# Changing a nanobody against a RelE-like toxin

The target is a RelE-like toxin protein from Gammaproteobacteria.

Target sequence: MFTVIFHDEAEKEFTALPAAIRAKMARLLMKLEANPRQLREPDTKPLGNGLFEIRTMGADIARGIWVYQSGERIFLLRIFIKNRQKRPRQK

Starting nanobody, numbered sequentially along the chain: EVQLVESGGGLVQPGRSLTLSCAASGFISNAKVMGWYRQAPGKQRELVAAIVLGEPVYADSVKGRFTISRDNAKNSIYLQMNSLRPEDTALYYCAALVSDRGNRQYWGQGTQVTVSS

Backbone model:
Amino acid sequence: MFTVIFHDEAEKEFTALPAAIRAKMARLLMKLEANPRQLREPDTKPLGNGLFEIRTMGADIARGIWVYQSGERIFLLRIFIKNRQKRPRQK
Amino acid sequence: EVQLVESGGGLVQPGRSLTLSCAASGFISNAKVMGWYRQAPGKQRELVAAIVLGEPVYADSVKGRFTISRDNAKNSIYLQMNSLRPEDTALYYCAALVSDRGNRQYWGQGTQVTVSS
Repeated sequence: MFTVIFHDEAEKEFTALPAAIRAKMARLLMKLEANPRQLREPDTKPLGNGLFEIRTMGADIARGIWVYQSGERIFLLRIFIKNRQKRPRQK
Repeated sequence: EVQLVESGGGLVQPGRSLTLSCAASGFISNAKVMGWYRQAPGKQRELVAAIVLGEPVYADSVKGRFTISRDNAKNSIYLQMNSLRPEDTALYYCAALVSDRGNRQYWGQGTQVTVSS
């Protein structure tokens, strides 16, 4: 079992997620805590340089960037909303 | 410097209810993850329910039967367990990830829940 630790930026980004996406991300992060190796594409993938991506599925997609740390720890660095981010302006 | 103490475990018949309580000493108002885990003999410790930055998460096996809650004024978290089954028999642990130097995970000593005829 790993410990998922939020970097300050990821914490702020998590709390800013819309409620439905926040619930999906929380469930996914608890699966990551239980065993990162049981997650596979499309839920998680390596990004290189020790970085990994975790992502929710569905119409609104959030992505988390994470790394392994010593002592069976996982550091969650960032969380992004893809679909909401692509429609930032009107008028 | 956070201590967690569970209570409310016991022996109950299938279909009955229990409420587990976890009282914290020290600051838990800034805990990022707080939750309940359980371990049955010969099995790995597993998540039961957690509050992740305010968002409740449940294991599939307990969804709809168990409810996690937090009372900041009493510095406590709770697990309401309804419709208990023999498969829920385990040692139940309270845990908290507290934002301090090093972001420490704290564990209680556990409270036994036994569901048997």

Every structure and outcome here comes from computational prediction, not from measurement.

## p.Val52Ile

This change in the binder's CDR2 is expected to reduce affinity relative to the starting nanobody, our first parent sequence. Val52 sits against the target's Phe6, Phe14, Ala26 and Met30. Isoleucine loses Met30, and binder Gln105 loses target Thr3. The extra methyl group may fit this hydrophobic patch poorly.

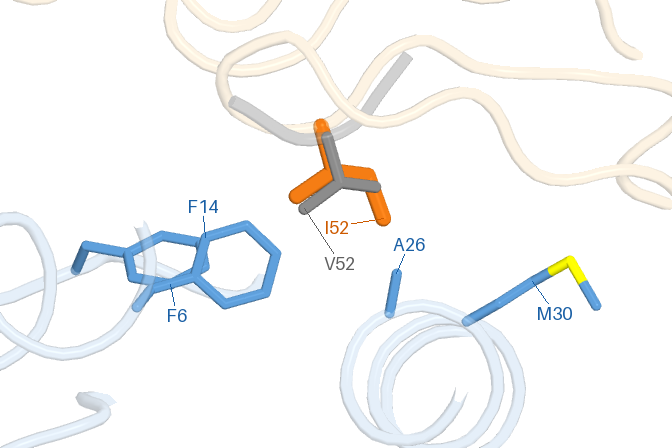
The p.Val52Ile site, with the old side chain gray, the new one orange, and target Phe6, Phe14, Ala26 and Met30 blue. The close-ups each come from a single predicted structure, whose polar contacts are dashed; the text follows the consensus of the predictions, so the two can differ.

## p.Glu55Leu

With leucine at CDR2 position 55, the mutant is predicted to bind far worse. Glu55 forms a salt bridge with target Arg22 and lies against Phe14, Ala23 and Ala26. Leucine touches only Arg22 and Ala23, and binder Val52 also loses Ala26. The lost charge pairing and sparser packing probably both contribute.

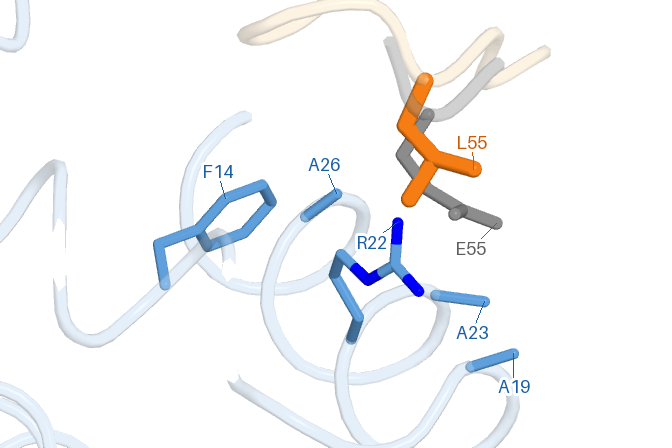
The p.Glu55Leu change beside target Phe14, Arg22, Ala23 and Ala26.

## p.Glu55Leu and p.Gly102Phe

Combining that leucine with phenylalanine in CDR3 is expected to reduce affinity sharply. Binder Gly102 only grazes target Arg73, and the mutant cannot be placed reliably on the target. The leucine is already damaging alone, and phenylalanine does not rescue it.

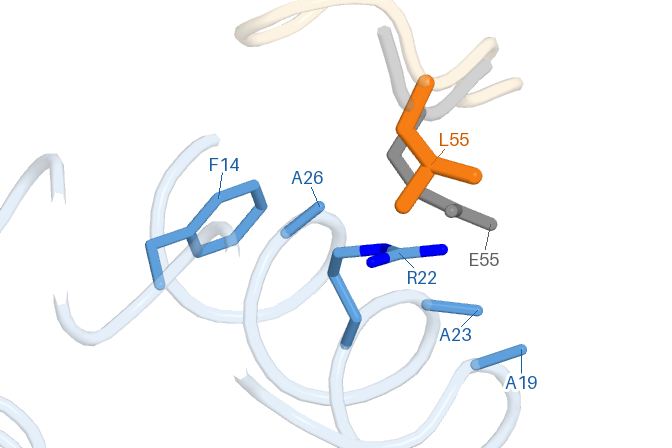
The p.Glu55Leu change in this pair, with target Phe14, Arg22 and Ala26.

## p.Lys32Tyr and p.Gly102Thr

This mutant, changed in CDR1 and CDR3, is predicted to bind much worse. Binder Lys32 makes a salt bridge with target Glu11 that neutral tyrosine cannot replace, while threonine could restrict the loop at Gly102. No dependable binding arrangement emerges, and either change could be responsible.

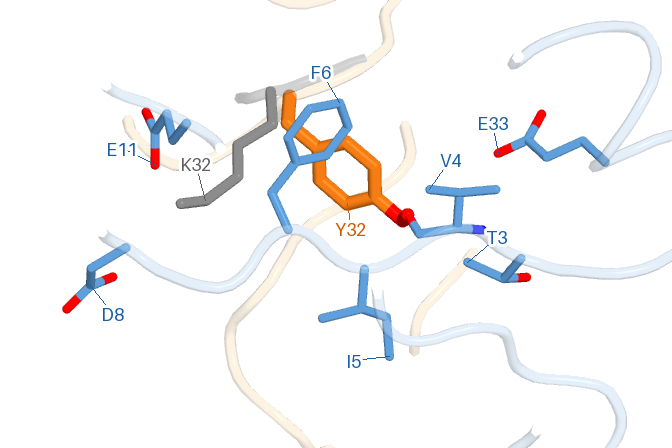
The p.Lys32Tyr change near target Phe6, Asp8 and Glu11.

## p.Asn103Tyr and p.Gln105Lys

Together, these CDR3 changes are expected to enhance affinity, and both enter the parent sequence. Tyr103 keeps asparagine's contact with target Ile5 and adds a hydrogen bond to the Phe6 backbone. Lys105 trades glutamine's contact with target Thr3 for a salt bridge to Glu33. The new polar interactions plausibly outweigh binder Leu97 losing touch with Ile5, though neither change can be credited alone.

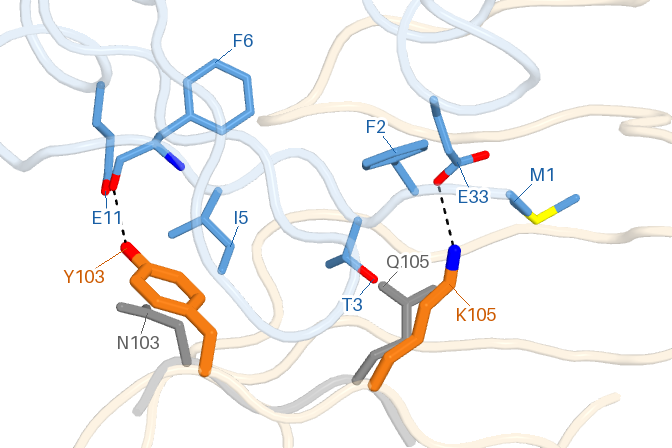
The p.Asn103Tyr and p.Gln105Lys changes with target Thr3, Ile5, Phe6 and Glu33.

## p.Val52Ala

Shortening binder Val52 to alanine is expected to reduce affinity greatly. In the new parent sequence, valine rests on target Phe6 and Met30; with alanine, the binder's placement becomes uncertain. Since the larger isoleucine also fares worse, this site seems to need something close to valine's size.

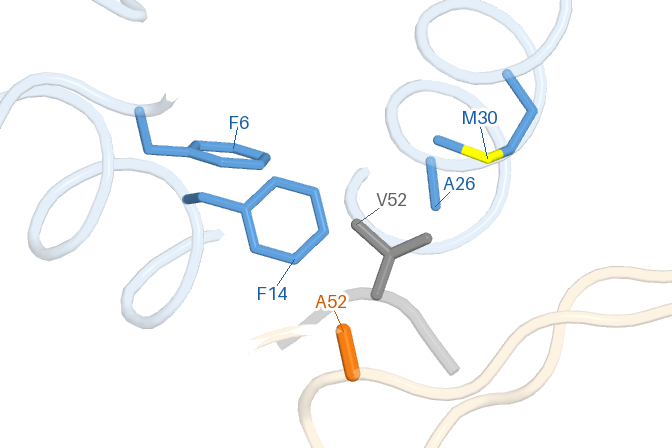
The p.Val52Ala mutant laid onto the parent's pose, with target Phe6, Phe14, Ala26 and Met30.

## p.Leu53Glu and p.Tyr103Lys

The mutant carrying these two charged residues is predicted to bind far worse. Binder Leu53 contacts target Phe6, Glu11 and Phe14, so glutamate would bring negative charge beside aromatic rings and another acid. Lysine removes the tyrosine ring that lies against target Ile5. With no reliable model of the complex, both explanations remain inferences.

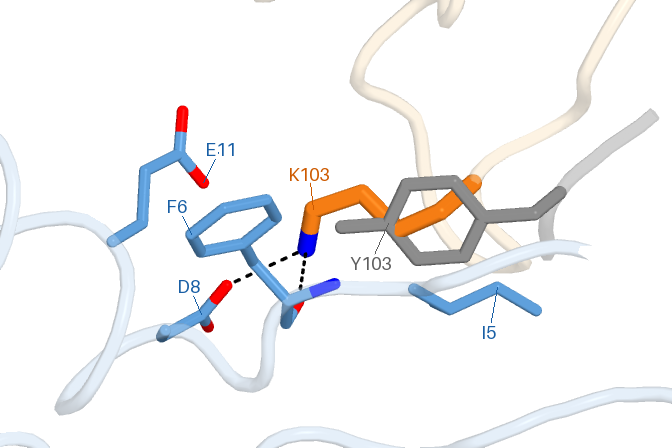
The p.Tyr103Lys change near target Ile5, Phe6, Asp8 and Glu11.

## p.Leu53Lys and p.Val57Gln

Much worse binding is predicted for this CDR2 pair, which yields no trustworthy pose. Binder Leu53 covers the target's Phe6 and Phe14, and binder Val57 meets its helix at Ala26, Arg27 and Met30. Burying polar groups on this largely nonpolar surface is probably costly, although the two effects cannot be separated.

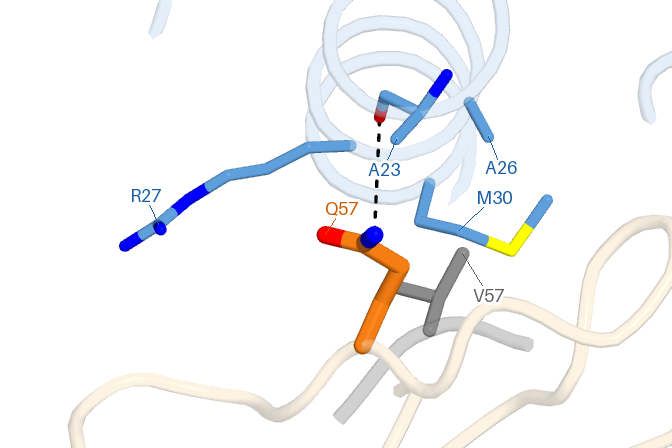
The p.Val57Gln change facing target Ala23, Ala26, Arg27 and Met30.

## p.Val57Phe and p.Lys105Asn

These changes are expected to reduce affinity severely. Phenylalanine may be too bulky for valine's place against target Ala26, Arg27 and Met30, and asparagine cannot keep lysine's salt bridge to target Glu33. The modelled complex is too uncertain to show which matters more.

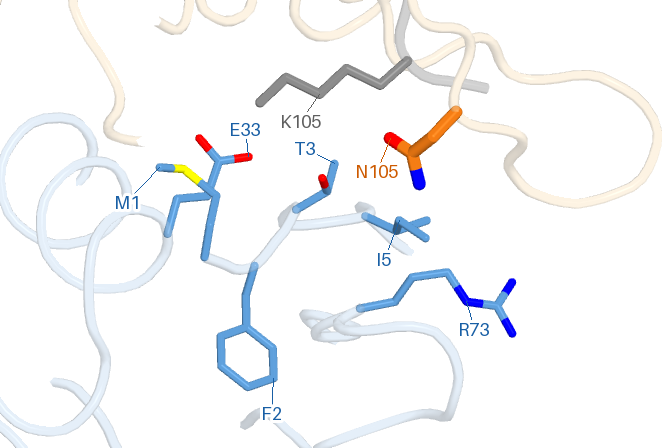
The p.Lys105Asn change with target Met1, Thr3 and Glu33.

## p.Tyr103Ile

Isoleucine at binder position 103 leaves predicted affinity about the same, so the parent sequence keeps tyrosine. The contact with target Ile5 survives, while the hydrogen bond to the Phe6 backbone disappears. In this background, nonpolar contact appears to be enough.

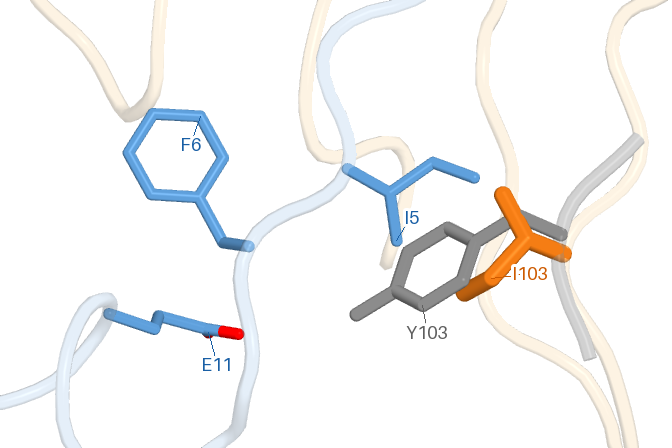
The p.Tyr103Ile change beside target Ile5, Phe6 and Glu11.

## p.Leu97Asn

This CDR3 mutant is predicted to bind better and becomes the parent sequence. Leu97 simply touches target Thr3. Asparagine keeps that contact and adds hydrogen bonds to Glu33 and the Val4 backbone, so its amide probably satisfies polar groups that leucine cannot.

The surroundings adjust too. Binder Lys32 and Val33 gain contact with target Phe6, and Val33 with Met30. Meanwhile, binder Tyr37 loses its packing against Glu33, and Tyr103 its hydrogen bond to Phe6.

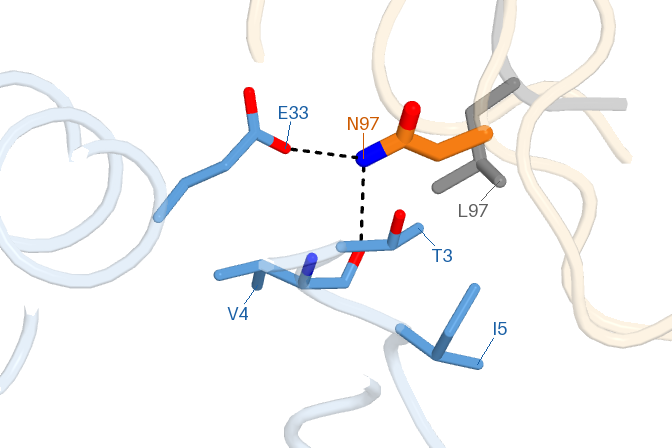
The p.Leu97Asn change with target Thr3, Val4, Ile5 and Glu33.

## p.Leu53Ile

Swapping binder Leu53 for its isomer is expected to make little difference to affinity, and leucine stays. Both side chains contact target Phe6, Glu11 and Phe14, suggesting that the site tolerates different branching when size and hydrophobicity are preserved.

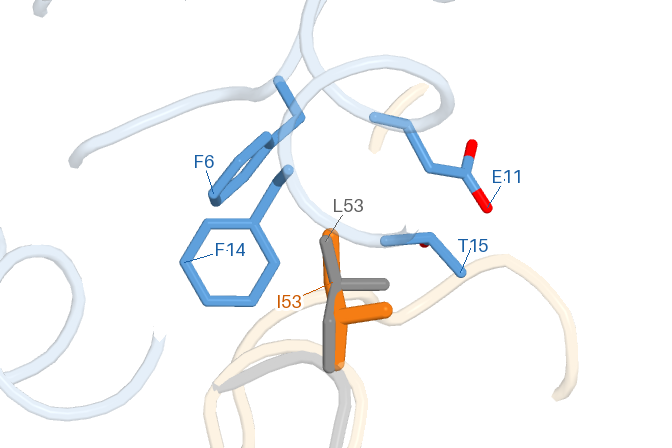
The p.Leu53Ile change against target Phe6, Glu11, Phe14 and Thr15.

## p.Asn97Gly and p.Lys105Gln

This CDR3 double mutant is predicted to bind far worse. Glycine makes no lasting contact, giving up asparagine's hydrogen bonds to target Val4 and Glu33. Glutamine keeps touching target Thr3 and hydrogen-bonds to it, but loses the Glu33 salt bridge. Although binder Tyr103 gains Thr3, binder Lys32 and Val33 lose target Phe6, and binder Ala50 loses Met30. Removing both of these partners from Glu33 may explain much of the cost.

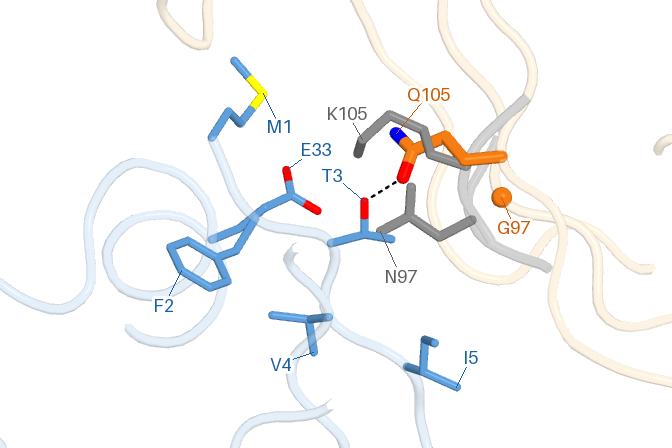
The p.Asn97Gly and p.Lys105Gln changes with target Thr3, Val4 and Glu33.

## p.Ser99Leu

Leucine at CDR3 position 99 is expected to reduce affinity. Ser99 hydrogen-bonds to the backbone of target Phe6, whereas leucine finds no stable partner. Binder Val33 also loses Phe6, and the backbone of binder Tyr103 loses its hydrogen bond to target Arg73. A small polar residue seems better suited to lie beside this strand.

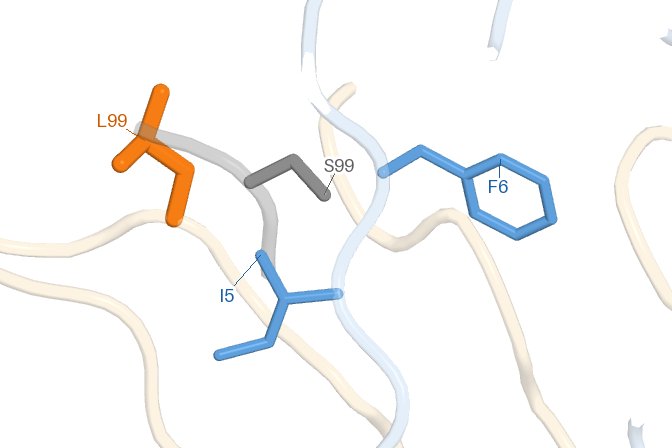
The p.Ser99Leu change next to target Ile5 and Phe6.

## p.Glu55Val and p.Tyr103Ile

Worse binding is predicted for this combination. Valine keeps glutamate's contacts with target Phe14, Arg22 and Ala26 and adds Ala23, but has no salt bridge. Tyr103 now touches target Ile5 and Phe75 and bonds to Arg73, and isoleucine retains none of this. Binder Val33 and Ser99 also lose target Phe6. Because p.Tyr103Ile is neutral only in an earlier parent sequence, the loss cannot be assigned to valine alone.

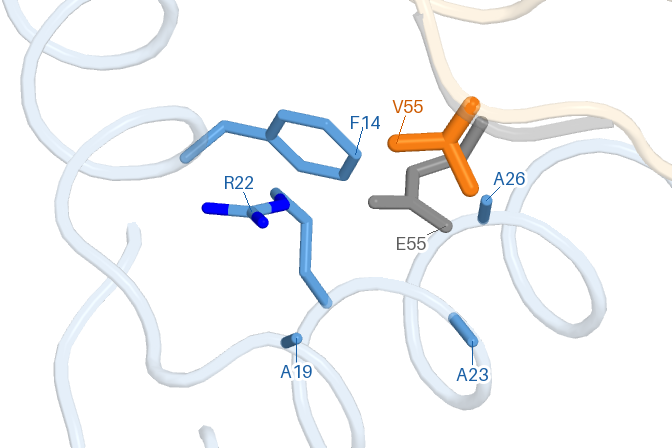
The p.Glu55Val change beside target Phe14, Arg22, Ala23 and Ala26.

## p.Val33Ile and p.Lys105Arg

With these CDR1 and CDR3 changes, the mutant is predicted to bind about as well as the parent sequence, and neither is kept. Isoleucine adds target Val4 to valine's contacts with Phe6 and Met30. Arginine preserves the Thr3 contact and Glu33 salt bridge, reaches target Met1 and hydrogen-bonds to the Phe2 backbone. The contacts do not explain why these additions bring no gain.

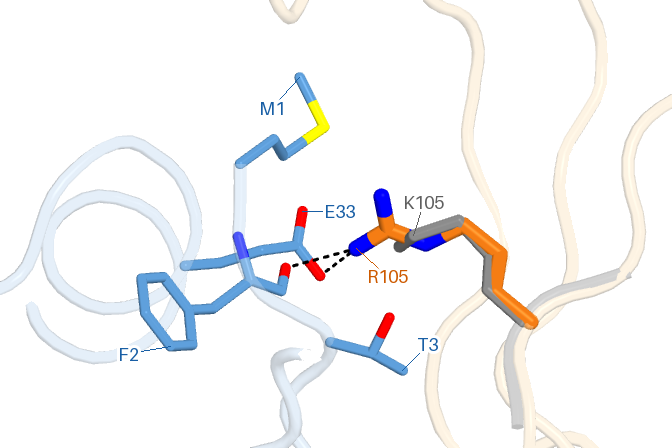
The p.Lys105Arg change with target Met1, Phe2, Thr3 and Glu33.

## The design with p.Leu97Asn, p.Asn103Tyr and p.Gln105Lys

The best design carries these three CDR3 changes. It has a confidently modelled interface and is predicted to bind far better than the starting nanobody.

Final sequence: EVQLVESGGGLVQPGRSLTLSCAASGFISNAKVMGWYRQAPGKQRELVAAIVLGEPVYADSVKGRFTISRDNAKNSIYLQMNSLRPEDTALYYCAANVSDRGYRKYWGQGTQVTVSS

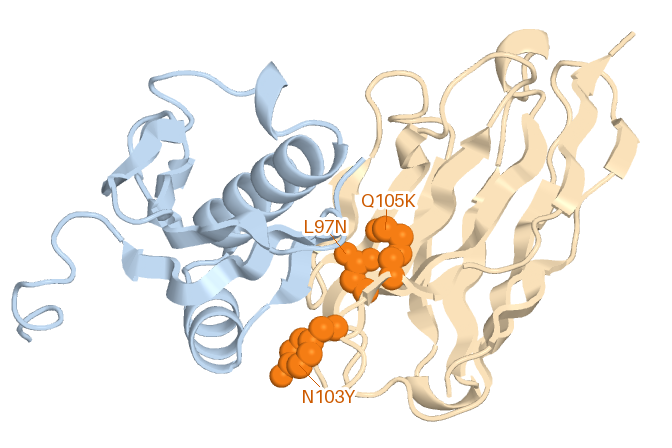
The whole complex, with the target pale blue, the binder pale orange, and the side chains from p.Leu97Asn, p.Asn103Tyr and p.Gln105Lys as orange spheres.

## What this target wants from a binder

The predictions favor compact aliphatic side chains over the target's Phe6, Phe14, Ala26 and Met30: valine at binder positions 52 and 57, and leucine or isoleucine at 53. Around this patch they favor complementary charges, pairing binder Lys32 with target Glu11, Glu55 with Arg22, and lysine or arginine at 105 with Glu33. Along the target strand from Thr3 to Phe6, they favor small hydrogen-bonding residues, binder Asn97 and Ser99, with Tyr103 covering target Ile5.

The clearest things to avoid are resizing binder Val52 and making Glu55 or Ser99 hydrophobic. Charge at 53, polar or bulky residues at 57, glycine at 97, and loss of the positive charge at 32 or 105 also look unfavorable, though that evidence comes from paired changes.